# Substitutions in an antibody Fv against an EthD domain-containing protein

The target was an EthD domain-containing protein from Pseudomonadota.

Target sequence: MPAAIFVVRATVPDPAQRDAFDRWYRDVHLPDAIKSFGARKAWRVWSLTDPAVHQAMYQFDDTAAMERAVDGEEMKRLIADFNRDWPEVTRTRESFALAQIVGE

Starting Fv: VH: QVQLVQSGAEVKKPGSSVKVSCKASGGTDKGHDDSWVRQAPGQGLEYLGWINPFLVKTKYNEKFKGRVTITADKSTSTAYMELSSLRSEDTAVYYCAREIFRTYFNPDKDYWGQGTMVTVSS VL: DVVMTQSPLSLPVTLGQPASISCRSSQSLEDEEGEIELYWFQQRPGQSPRRLIYKASNRDSGVPDRFSGSGSGTDFTLKISRVEAEDVGVYYCMQGFQDPRTFGQGTKLEIK

This is the structural model for those sequences.
Amino acid sequence: MPAAIFVVRATVPDPAQRDAFDRWYRDVHLPDAIKSFGARKAWRVWSLTDPAVHQAMYQFDDTAAMERAVDGEEMKRLIADFNRDWPEVTRTRESFALAQIVGE
Amino acid sequence: QVQLVQSGAEVKKPGSSVKVSCKASGGTDKGHDDSWVRQAPGQGLEYLGWINPFLVKTKYNEKFKGRVTITADKSTSTAYMELSSLRSEDTAVYYCAREIFRTYFNPDKDYWGQGTMVTVSS
Amino acid sequence: DVVMTQSPLSLPVTLGQPASISCRSSQSLEDEEGEIELYWFQQRPGQSPRRLIYKASNRDSGVPDRFSGSGSGTDFTLKISRVEAEDVGVYYCMQGFQDPRTFGQGTKLEIK
């Protein structure tokens, strides 16, 4: 079965919140989420063209593992925590099947 | 395992202030909320407020109208609660607690300090 | 503030019999994700409180399975299927839905 990537794109509209959001994502949210999902890898980026836009990616061994995580109780908790602490930050989510990696 | 150790009992006069410390040891804690709860003699539990040093966020029970201040020192793993303009009805056991509601890293156990008796008498 | 109302306030129980404690909130404790912000605590005589149940129905690690939580919306119940001597103490519900967090008045469980 192909590996899968779960993507969360966040928009942080208030520039004054972006440094705190960055530190929190680094120290708390990404570590919590990768463990809670049982994901193989996670990484995150800031958009170079829109400074409000942050994106996190989670790689799973297959689509079934990703679906169990995304549809599970831990996802509900992660969303609730996020909504509580970052009510002005909007998000979109998308799931991908990994088609190809070229390079090291 | 996390262990929370609070400062010792205090006897205070009305109008003064008290500062209770709560030192954490053991475990790796990230994203935690440090809560403060009090209990007057023979009474129930009353929530004072919380701090999350990772969010740089503090919330207070407005009942205390700015008399309570909650801070944390990450370098010493110590949280503090200061209550000013003390009254006799502030006589209570003051607790620090961690992980008392489900949040980051999905904690399945809470931790409480041993409590600090604060007596306010003239 | 969200008002939390417990009943009964005093609960004498015979060893080995079931016990049931009710907690009612002044508003729904369910968020948009369906998470229920209701928690149960036990305080044994002379001890600090400890959490028993999180998110209405989930037992903490090390809590005996004779403890169970249920409910939704504004009505919640803590049940002990067979009361043991070590269950003596005061039980509190707490809402985590909004600040300030608030507790119920407590239910004192005693052995008859």

All structures and outcomes were computed, not measured, with each effect judged by comparing predicted interfaces.

## Round 1: H:Y104K

H:Y104K made the modelled interaction much weaker than that of the template, the best design so far and at this point the starting Fv. (H: and L: mark the binder's heavy and light chains, each numbered sequentially; target residues have no prefix.)

In CDR-H3, H:Tyr104 had hydrogen-bonded to Trp24 and Asp85 while resting against Trp24, Val28 and Asp81. The lysine variant could not be placed reliably on the target. Lysine might have seemed a good partner for the aspartates, but its flexible chain probably could not replace a flat ring tipped with a hydroxyl.

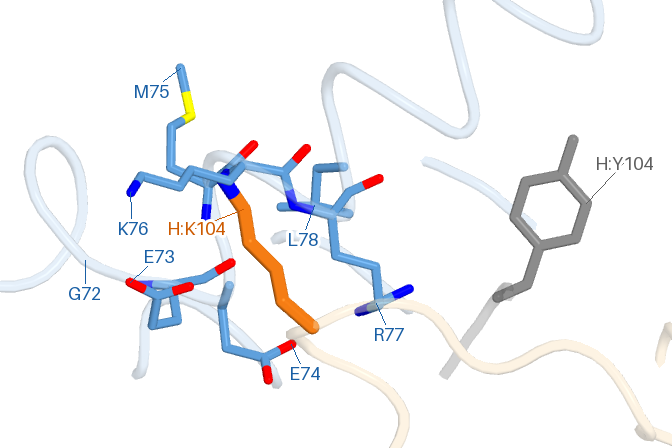
H:Y104K laid onto the template's pose near Glu73, Glu74 and Arg77, with the old side chain gray, the new one orange and target residues blue. These views use one predicted model apiece and draw its polar contacts as dashes; some don't hold up in repeat predictions, and the text doesn't count them.

## Round 2: L:E35R

With L:E35R, the Fv was expected to be a much weaker binder. L:Glu35, in CDR-L1, had leaned on Lys76 and sat near the like charge of Glu73. Reversing its charge could have eased that repulsion, yet no dependable binding mode emerged. Bringing a longer, positive side chain toward Lys76 may have cost more than it gained.

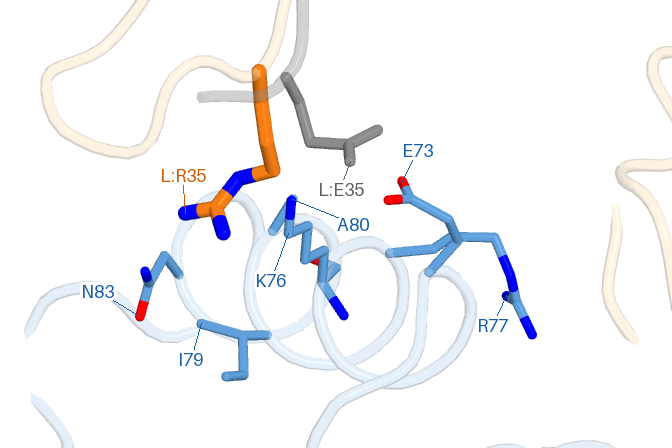
L:E35R laid onto the template's pose, with Glu73, Lys76 and Ala80.

## Round 3: H:Y104W

The modelled interaction became far weaker with H:Y104W. Tryptophan kept an aromatic ring at the position that had faced Trp24, Val28 and Asp85, but added bulk and lacked the hydroxyl. Either difference could have mattered, and the predicted complex was too uncertain to separate them.

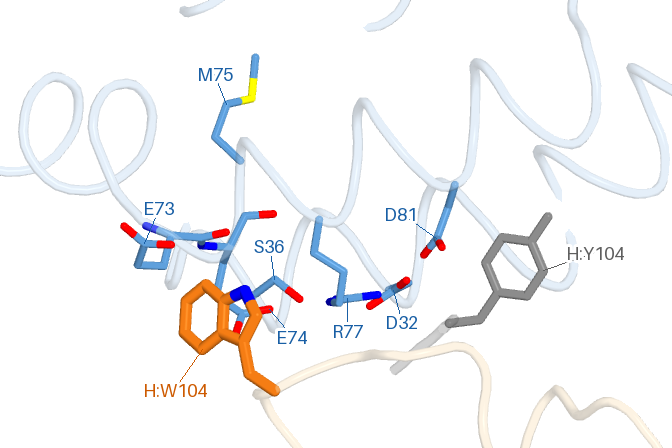
H:Y104W superimposed on the template's pose, with Asp32, Arg77 and Asp81.

## Round 4: H:F105R

H:F105R was predicted to give a much weaker binder. H:Phe105, in CDR-H3, had lain across Val28, Pro31 and Asp32, with a backbone hydrogen bond to Asp32. Arginine offered a complementary charge for that aspartate, but the Fv found no convincing placement. The nonpolar surface of valine and proline presumably suited a phenyl ring better.

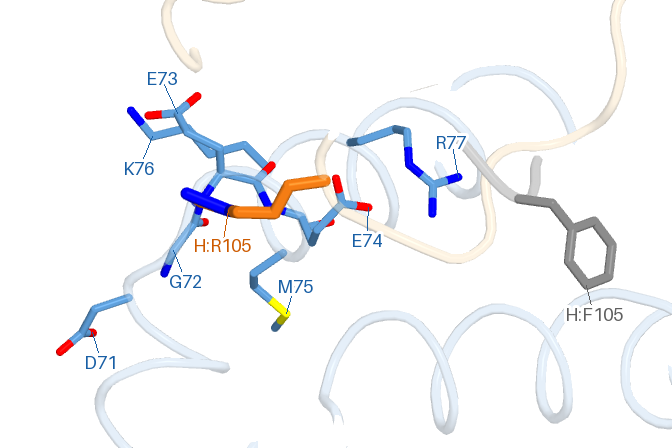
H:F105R laid onto the template's pose, with Asp71, Glu74 and Arg77.

## Round 5: H:N106H

After H:N106H, the modelled interaction was weaker. H:Asn106, also in CDR-H3, had formed a hydrogen bond with Glu74 and rested on Arg77. Histidine can also form hydrogen bonds, but its ring presents them in a different geometry. That mismatch was only a possible cause, since the variant's position on the target was unresolved.

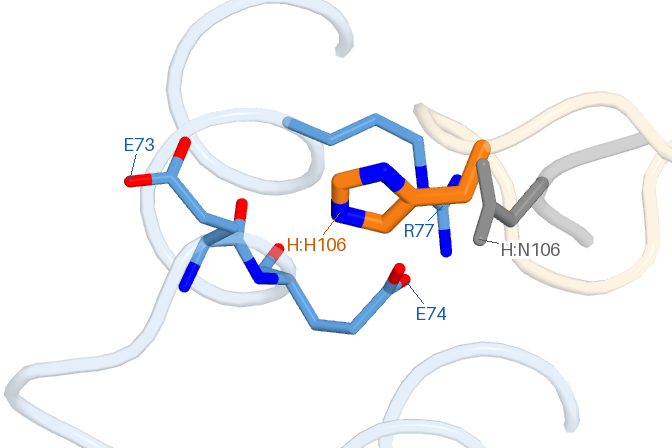
H:N106H laid onto the template's pose beside Glu74 and Arg77.

## Round 6: H:F105M

A much weaker binder was expected from H:F105M. Methionine preserved the hydrophobic character of the ring that had covered Val28 and Pro31, yet it yielded no trustworthy complex. Together with the arginine result, this suggested that the site needed the flat, rigid shape of phenylalanine as well as its nonpolar surface.

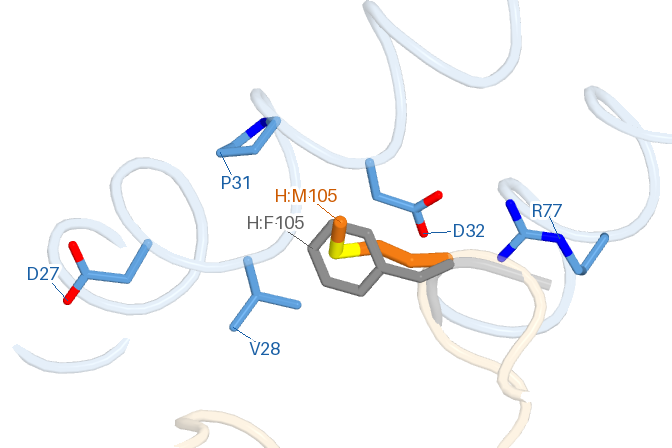
H:F105M with Val28, Pro31 and Asp32.

## Round 7: H:L55I

H:L55I made the modelled interaction stronger, and the variant became the template. In CDR-H2, H:Leu55 had nestled against Trp24, Asp85 and Trp86, and isoleucine kept all three partners. Elsewhere, H:Tyr104 gained packing against Asp85.

Isoleucine matches leucine in size but branches closer to the backbone. It may have fitted the two tryptophans more snugly, although the unchanged partners did not themselves explain the gain.

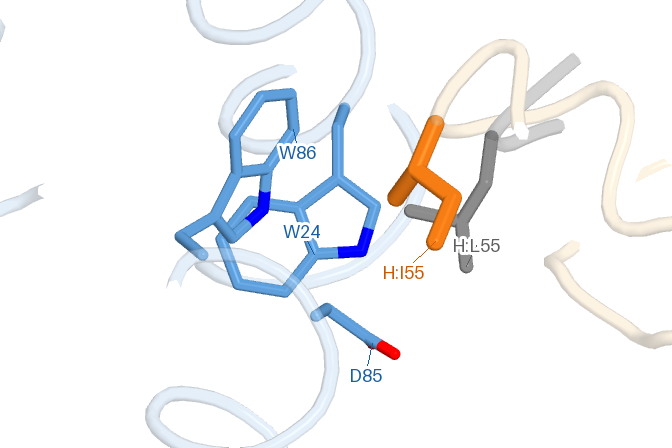
H:L55I with Trp24, Asp85 and Trp86.

## Round 8: H:N106D

On the new template, H:N106D was expected to give a weaker binder. H:Asn106 had hydrogen-bonded to Glu74 and touched both Glu74 and Arg77, whereas aspartate held no lasting contact with the target. Replacing an amide donor with a negative charge probably made Glu74 a repulsive neighbor.

Other CDR-H3 contacts changed too. H:Arg102 traded its salt bridge with Asp85 for one with Glu74, leaving the vicinity of Arg84 to lie against Arg77, and H:Thr103 lost its packing against Arg77.

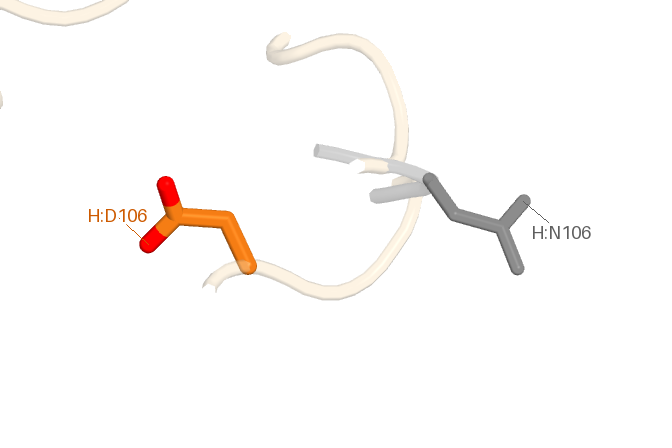
H:N106D with the old binder laid onto the new pose and no target residue near enough to draw.

## Round 9: H:N106T

The modelled interaction grew much weaker with H:N106T, and the variant had no well-defined placement. Threonine is neutral and polar like asparagine, but shorter and branched near the backbone. It plausibly could not reach Glu74 while resting on Arg77, which fitted the idea that the amide's particular geometry mattered.

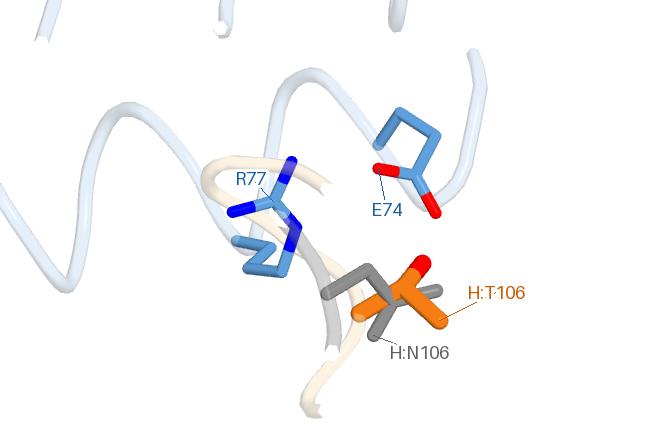
H:N106T superimposed on the template's pose, with Glu74 and Arg77.

## Round 10: H:Y104N

The H:Y104N variant was expected to be a far weaker binder. H:Tyr104 had combined hydrogen bonds to Trp24 and Asp85 with broad packing that also took in Val28 and Asp81. Asparagine offered a polar group without that reach or surface, and no reliable complex was predicted. Taken with lysine and tryptophan, it suggested that this site preferred a hydroxyl held out on a ring.

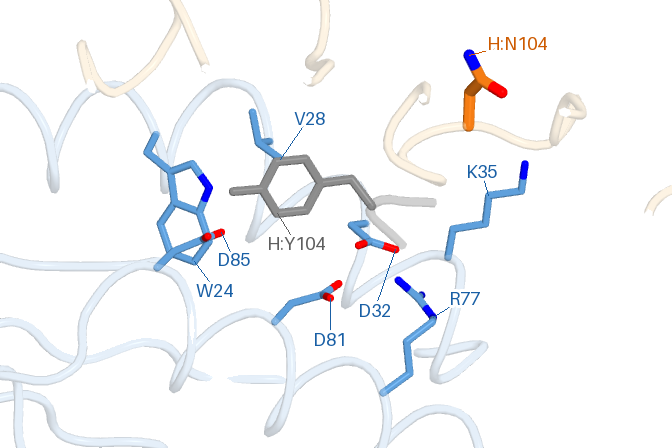
H:Y104N laid onto the template's pose, with Trp24, Val28, Asp81 and Asp85.

## Round 11: H:F105E

H:F105E left the modelled interaction much weaker. The Fv shifted, and the contacts of H:Phe105 with Val28, Pro31 and Asp32 gave way to packing and a salt bridge between the glutamate and Lys35. H:Arg102 also lost its salt bridge to Asp85, and H:Thr103 its backbone hydrogen bond to Arg77. A new charge pair apparently could not make up for the ring and the arrangement it had supported.

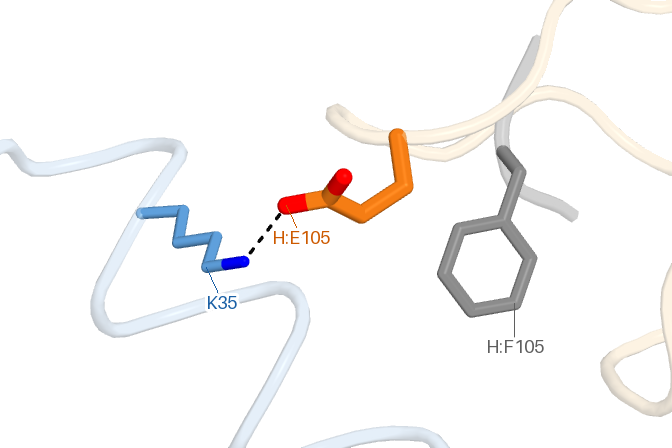
H:F105E beside Lys35, with the old binder laid onto the new pose.

## Round 12: H:I55F

With H:I55F, a much weaker binder was predicted. H:Ile55 had fitted against Trp24, Asp85 and Trp86, but phenylalanine left the Fv's orientation in doubt. Although aromatic rings often pack well with tryptophan, this site had accepted two smaller aliphatic residues and may have lacked room for a rigid ring.

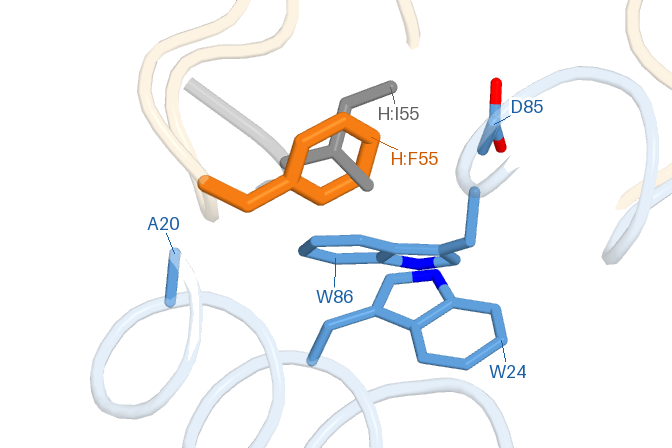
H:I55F with Ala20, Trp24, Asp85 and Trp86.

## Round 13: H:N106H

H:N106H, now made on the template carrying H:Ile55, gave a far weaker modelled interaction. As in round 5, no reliable arrangement replaced the asparagine's contacts with Glu74 and Arg77. Histidine thus seemed a poor match in both backgrounds, though the contacts did not explain the larger loss this time.

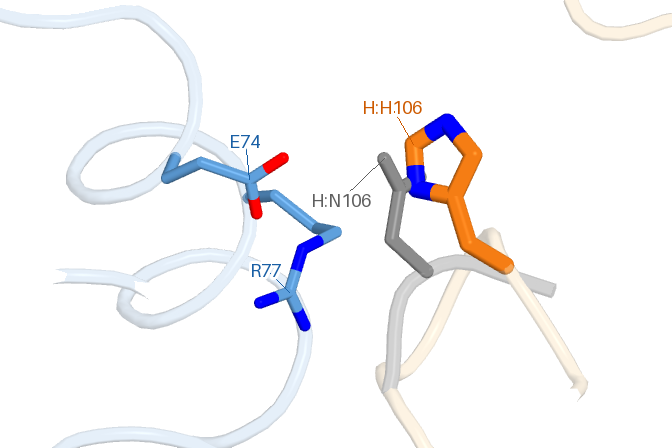
H:N106H with Glu74 and Arg77.

## Round 14: H:G31Y

The modelled interaction became much stronger with H:G31Y, which joined H:L55I in the template. H:Gly31, in CDR-H1, had only grazed Val28. Tyrosine hydrogen-bonded to Trp24 and Asp85 and packed against both of them and Val28, taking over much of the former role of H:Tyr104.

The Fv shifted on the target. H:Tyr104 now lay against Lys35 with a backbone hydrogen bond to Asp32, H:Phe105 covered Pro31 and Lys35, and H:Lys57 gained contact with Trp86. H:Arg102 moved its salt bridge from Asp85 to Glu74, left the like charge of Arg84, and gained a backbone hydrogen bond to Arg77 as H:Thr103 lost one. The benefit probably came from letting CDR-H1 fill the Trp24 site while CDR-H3 engaged neighboring surface.

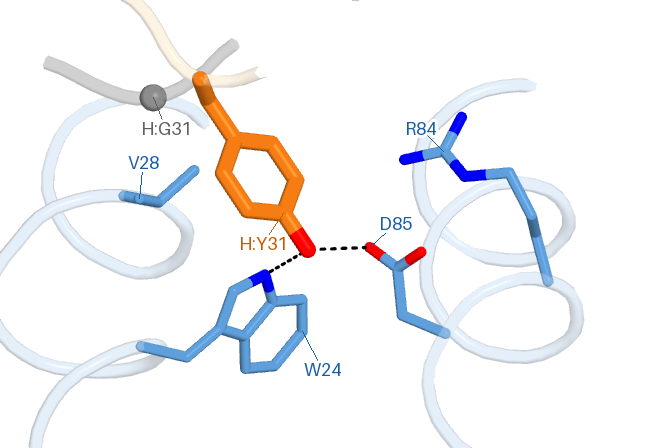
H:G31Y with Trp24, Val28, Arg84 and Asp85.

## Round 15: H:Y31F

H:Y31F was expected to make the Fv a much weaker binder. The substitution removed only the hydroxyl of H:Tyr31, yet the complex could no longer be modelled with confidence. This pointed to the hydrogen bonds with Trp24 and Asp85 as central to the tyrosine's contribution, beyond the packing of its ring.

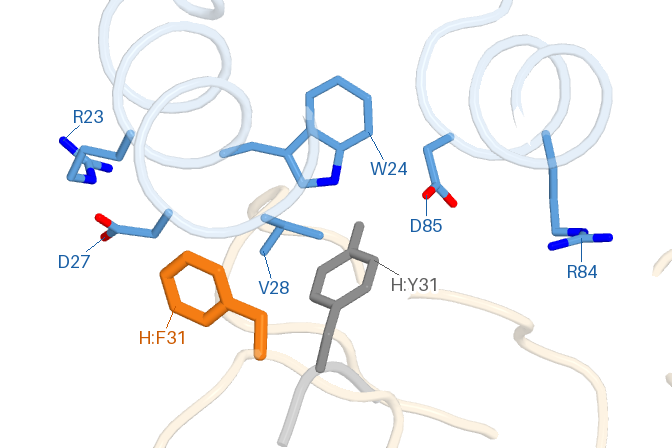
H:Y31F with Trp24, Val28 and Asp85.

## Round 16: H:Y31R

A far weaker modelled interaction followed H:Y31R. Arginine could in principle have paired with Asp85, but no dependable binding mode appeared. A tyrosine hydroxyl can both donate a hydrogen bond to aspartate and accept one from tryptophan. Arginine's side chain only donates, and it probably also fitted less well against Trp24 and Val28.

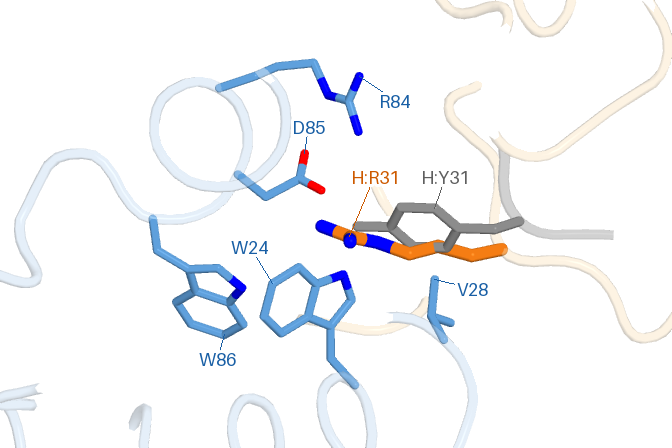
H:Y31R laid onto the template's pose, with Trp24, Val28, Arg84 and Asp85.

## Round 17: H:R102P

The Fv carrying H:R102P was predicted to be a much weaker binder. In CDR-H3, H:Arg102 had formed a salt bridge with Glu74 and, despite their like charges, had lain along Arg77 with a backbone hydrogen bond to it. Proline made only a backbone hydrogen bond to Arg84, and H:Tyr31 lost its hydrogen bond to Trp24. Besides removing the charge, proline may have constrained the loop enough to disturb another part of the interface.

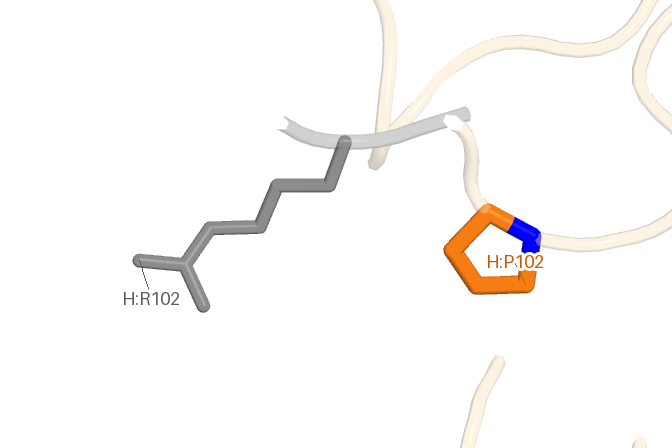
H:R102P with the old binder laid onto the new pose and no target residue within drawing range.

## Round 18: H:T103N

H:T103N made the modelled interaction much weaker. H:Thr103, in CDR-H3, had simply rested against Asp32, yet the asparagine variant had no convincing placement. That modest contact did not explain so large a loss; threonine's branched side chain may have helped shape the loop.

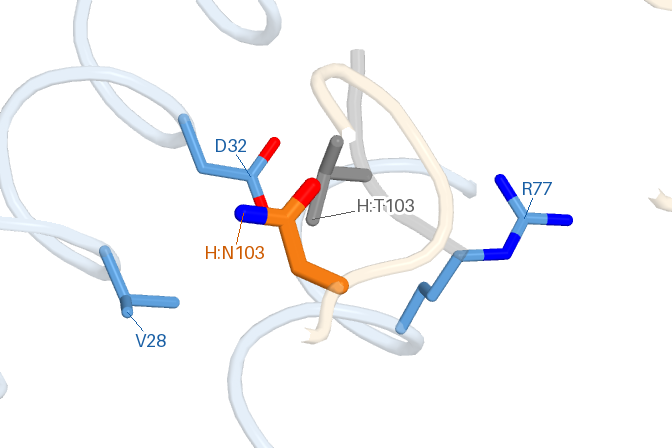
H:T103N with Val28, Asp32 and Arg77.

## The design with H:G31Y and H:L55I

The best design was the template from round 14. It carried H:G31Y and H:L55I with an unchanged light chain, had a confidently predicted interface, and was expected to be a much stronger binder than the starting Fv.

Final Fv: VH: QVQLVQSGAEVKKPGSSVKVSCKASGGTDKYHDDSWVRQAPGQGLEYLGWINPFIVKTKYNEKFKGRVTITADKSTSTAYMELSSLRSEDTAVYYCAREIFRTYFNPDKDYWGQGTMVTVSS VL: DVVMTQSPLSLPVTLGQPASISCRSSQSLEDEEGEIELYWFQQRPGQSPRRLIYKASNRDSGVPDRFSGSGSGTDFTLKISRVEAEDVGVYYCMQGFQDPRTFGQGTKLEIK

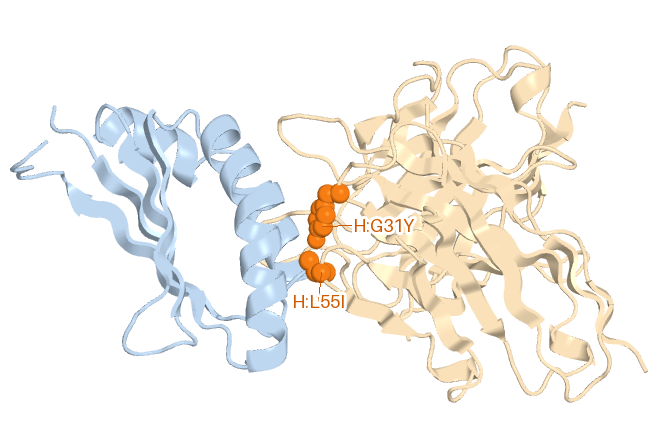
The whole final complex, with the target pale blue, the binder pale orange and the side chains that differ from the start as orange spheres.

## What the predictions favored against this target

Above all, the predictions favored a tyrosine at the patch formed by Trp24, Val28 and Asp85, supplying both ring packing and hydrogen bonds. H:Tyr104 served there first and H:Tyr31 in the best design, and no replacement tried for either came close. Beside it, Trp24 and Trp86 suited a compact aliphatic residue, with H:Ile55 preferred to leucine and strongly preferred to phenylalanine.

In CDR-H3, the models favored the positive H:Arg102 opposite Glu74 and the small, branched H:Thr103 against Asp32. They also preferred the ring of H:Phe105 near Pro31 and the amide of H:Asn106, although these, like H:Tyr104, were varied only before the Fv shifted. Further contacts in the best design went untested: H:Lys57 with Asp85, Trp86 and Glu88, H:Phe101 with Arg84, and L:Glu33 with Ile79.

The changes to avoid, by these predictions, were removing the key tyrosine's hydroxyl, enlarging side chains that already fitted, putting proline in place of H:Arg102, and exchanging interface rings for flexible or charged side chains. A nearby opposite charge on the target was not enough to make a substitution favorable, as both L:E35R and H:F105E illustrated.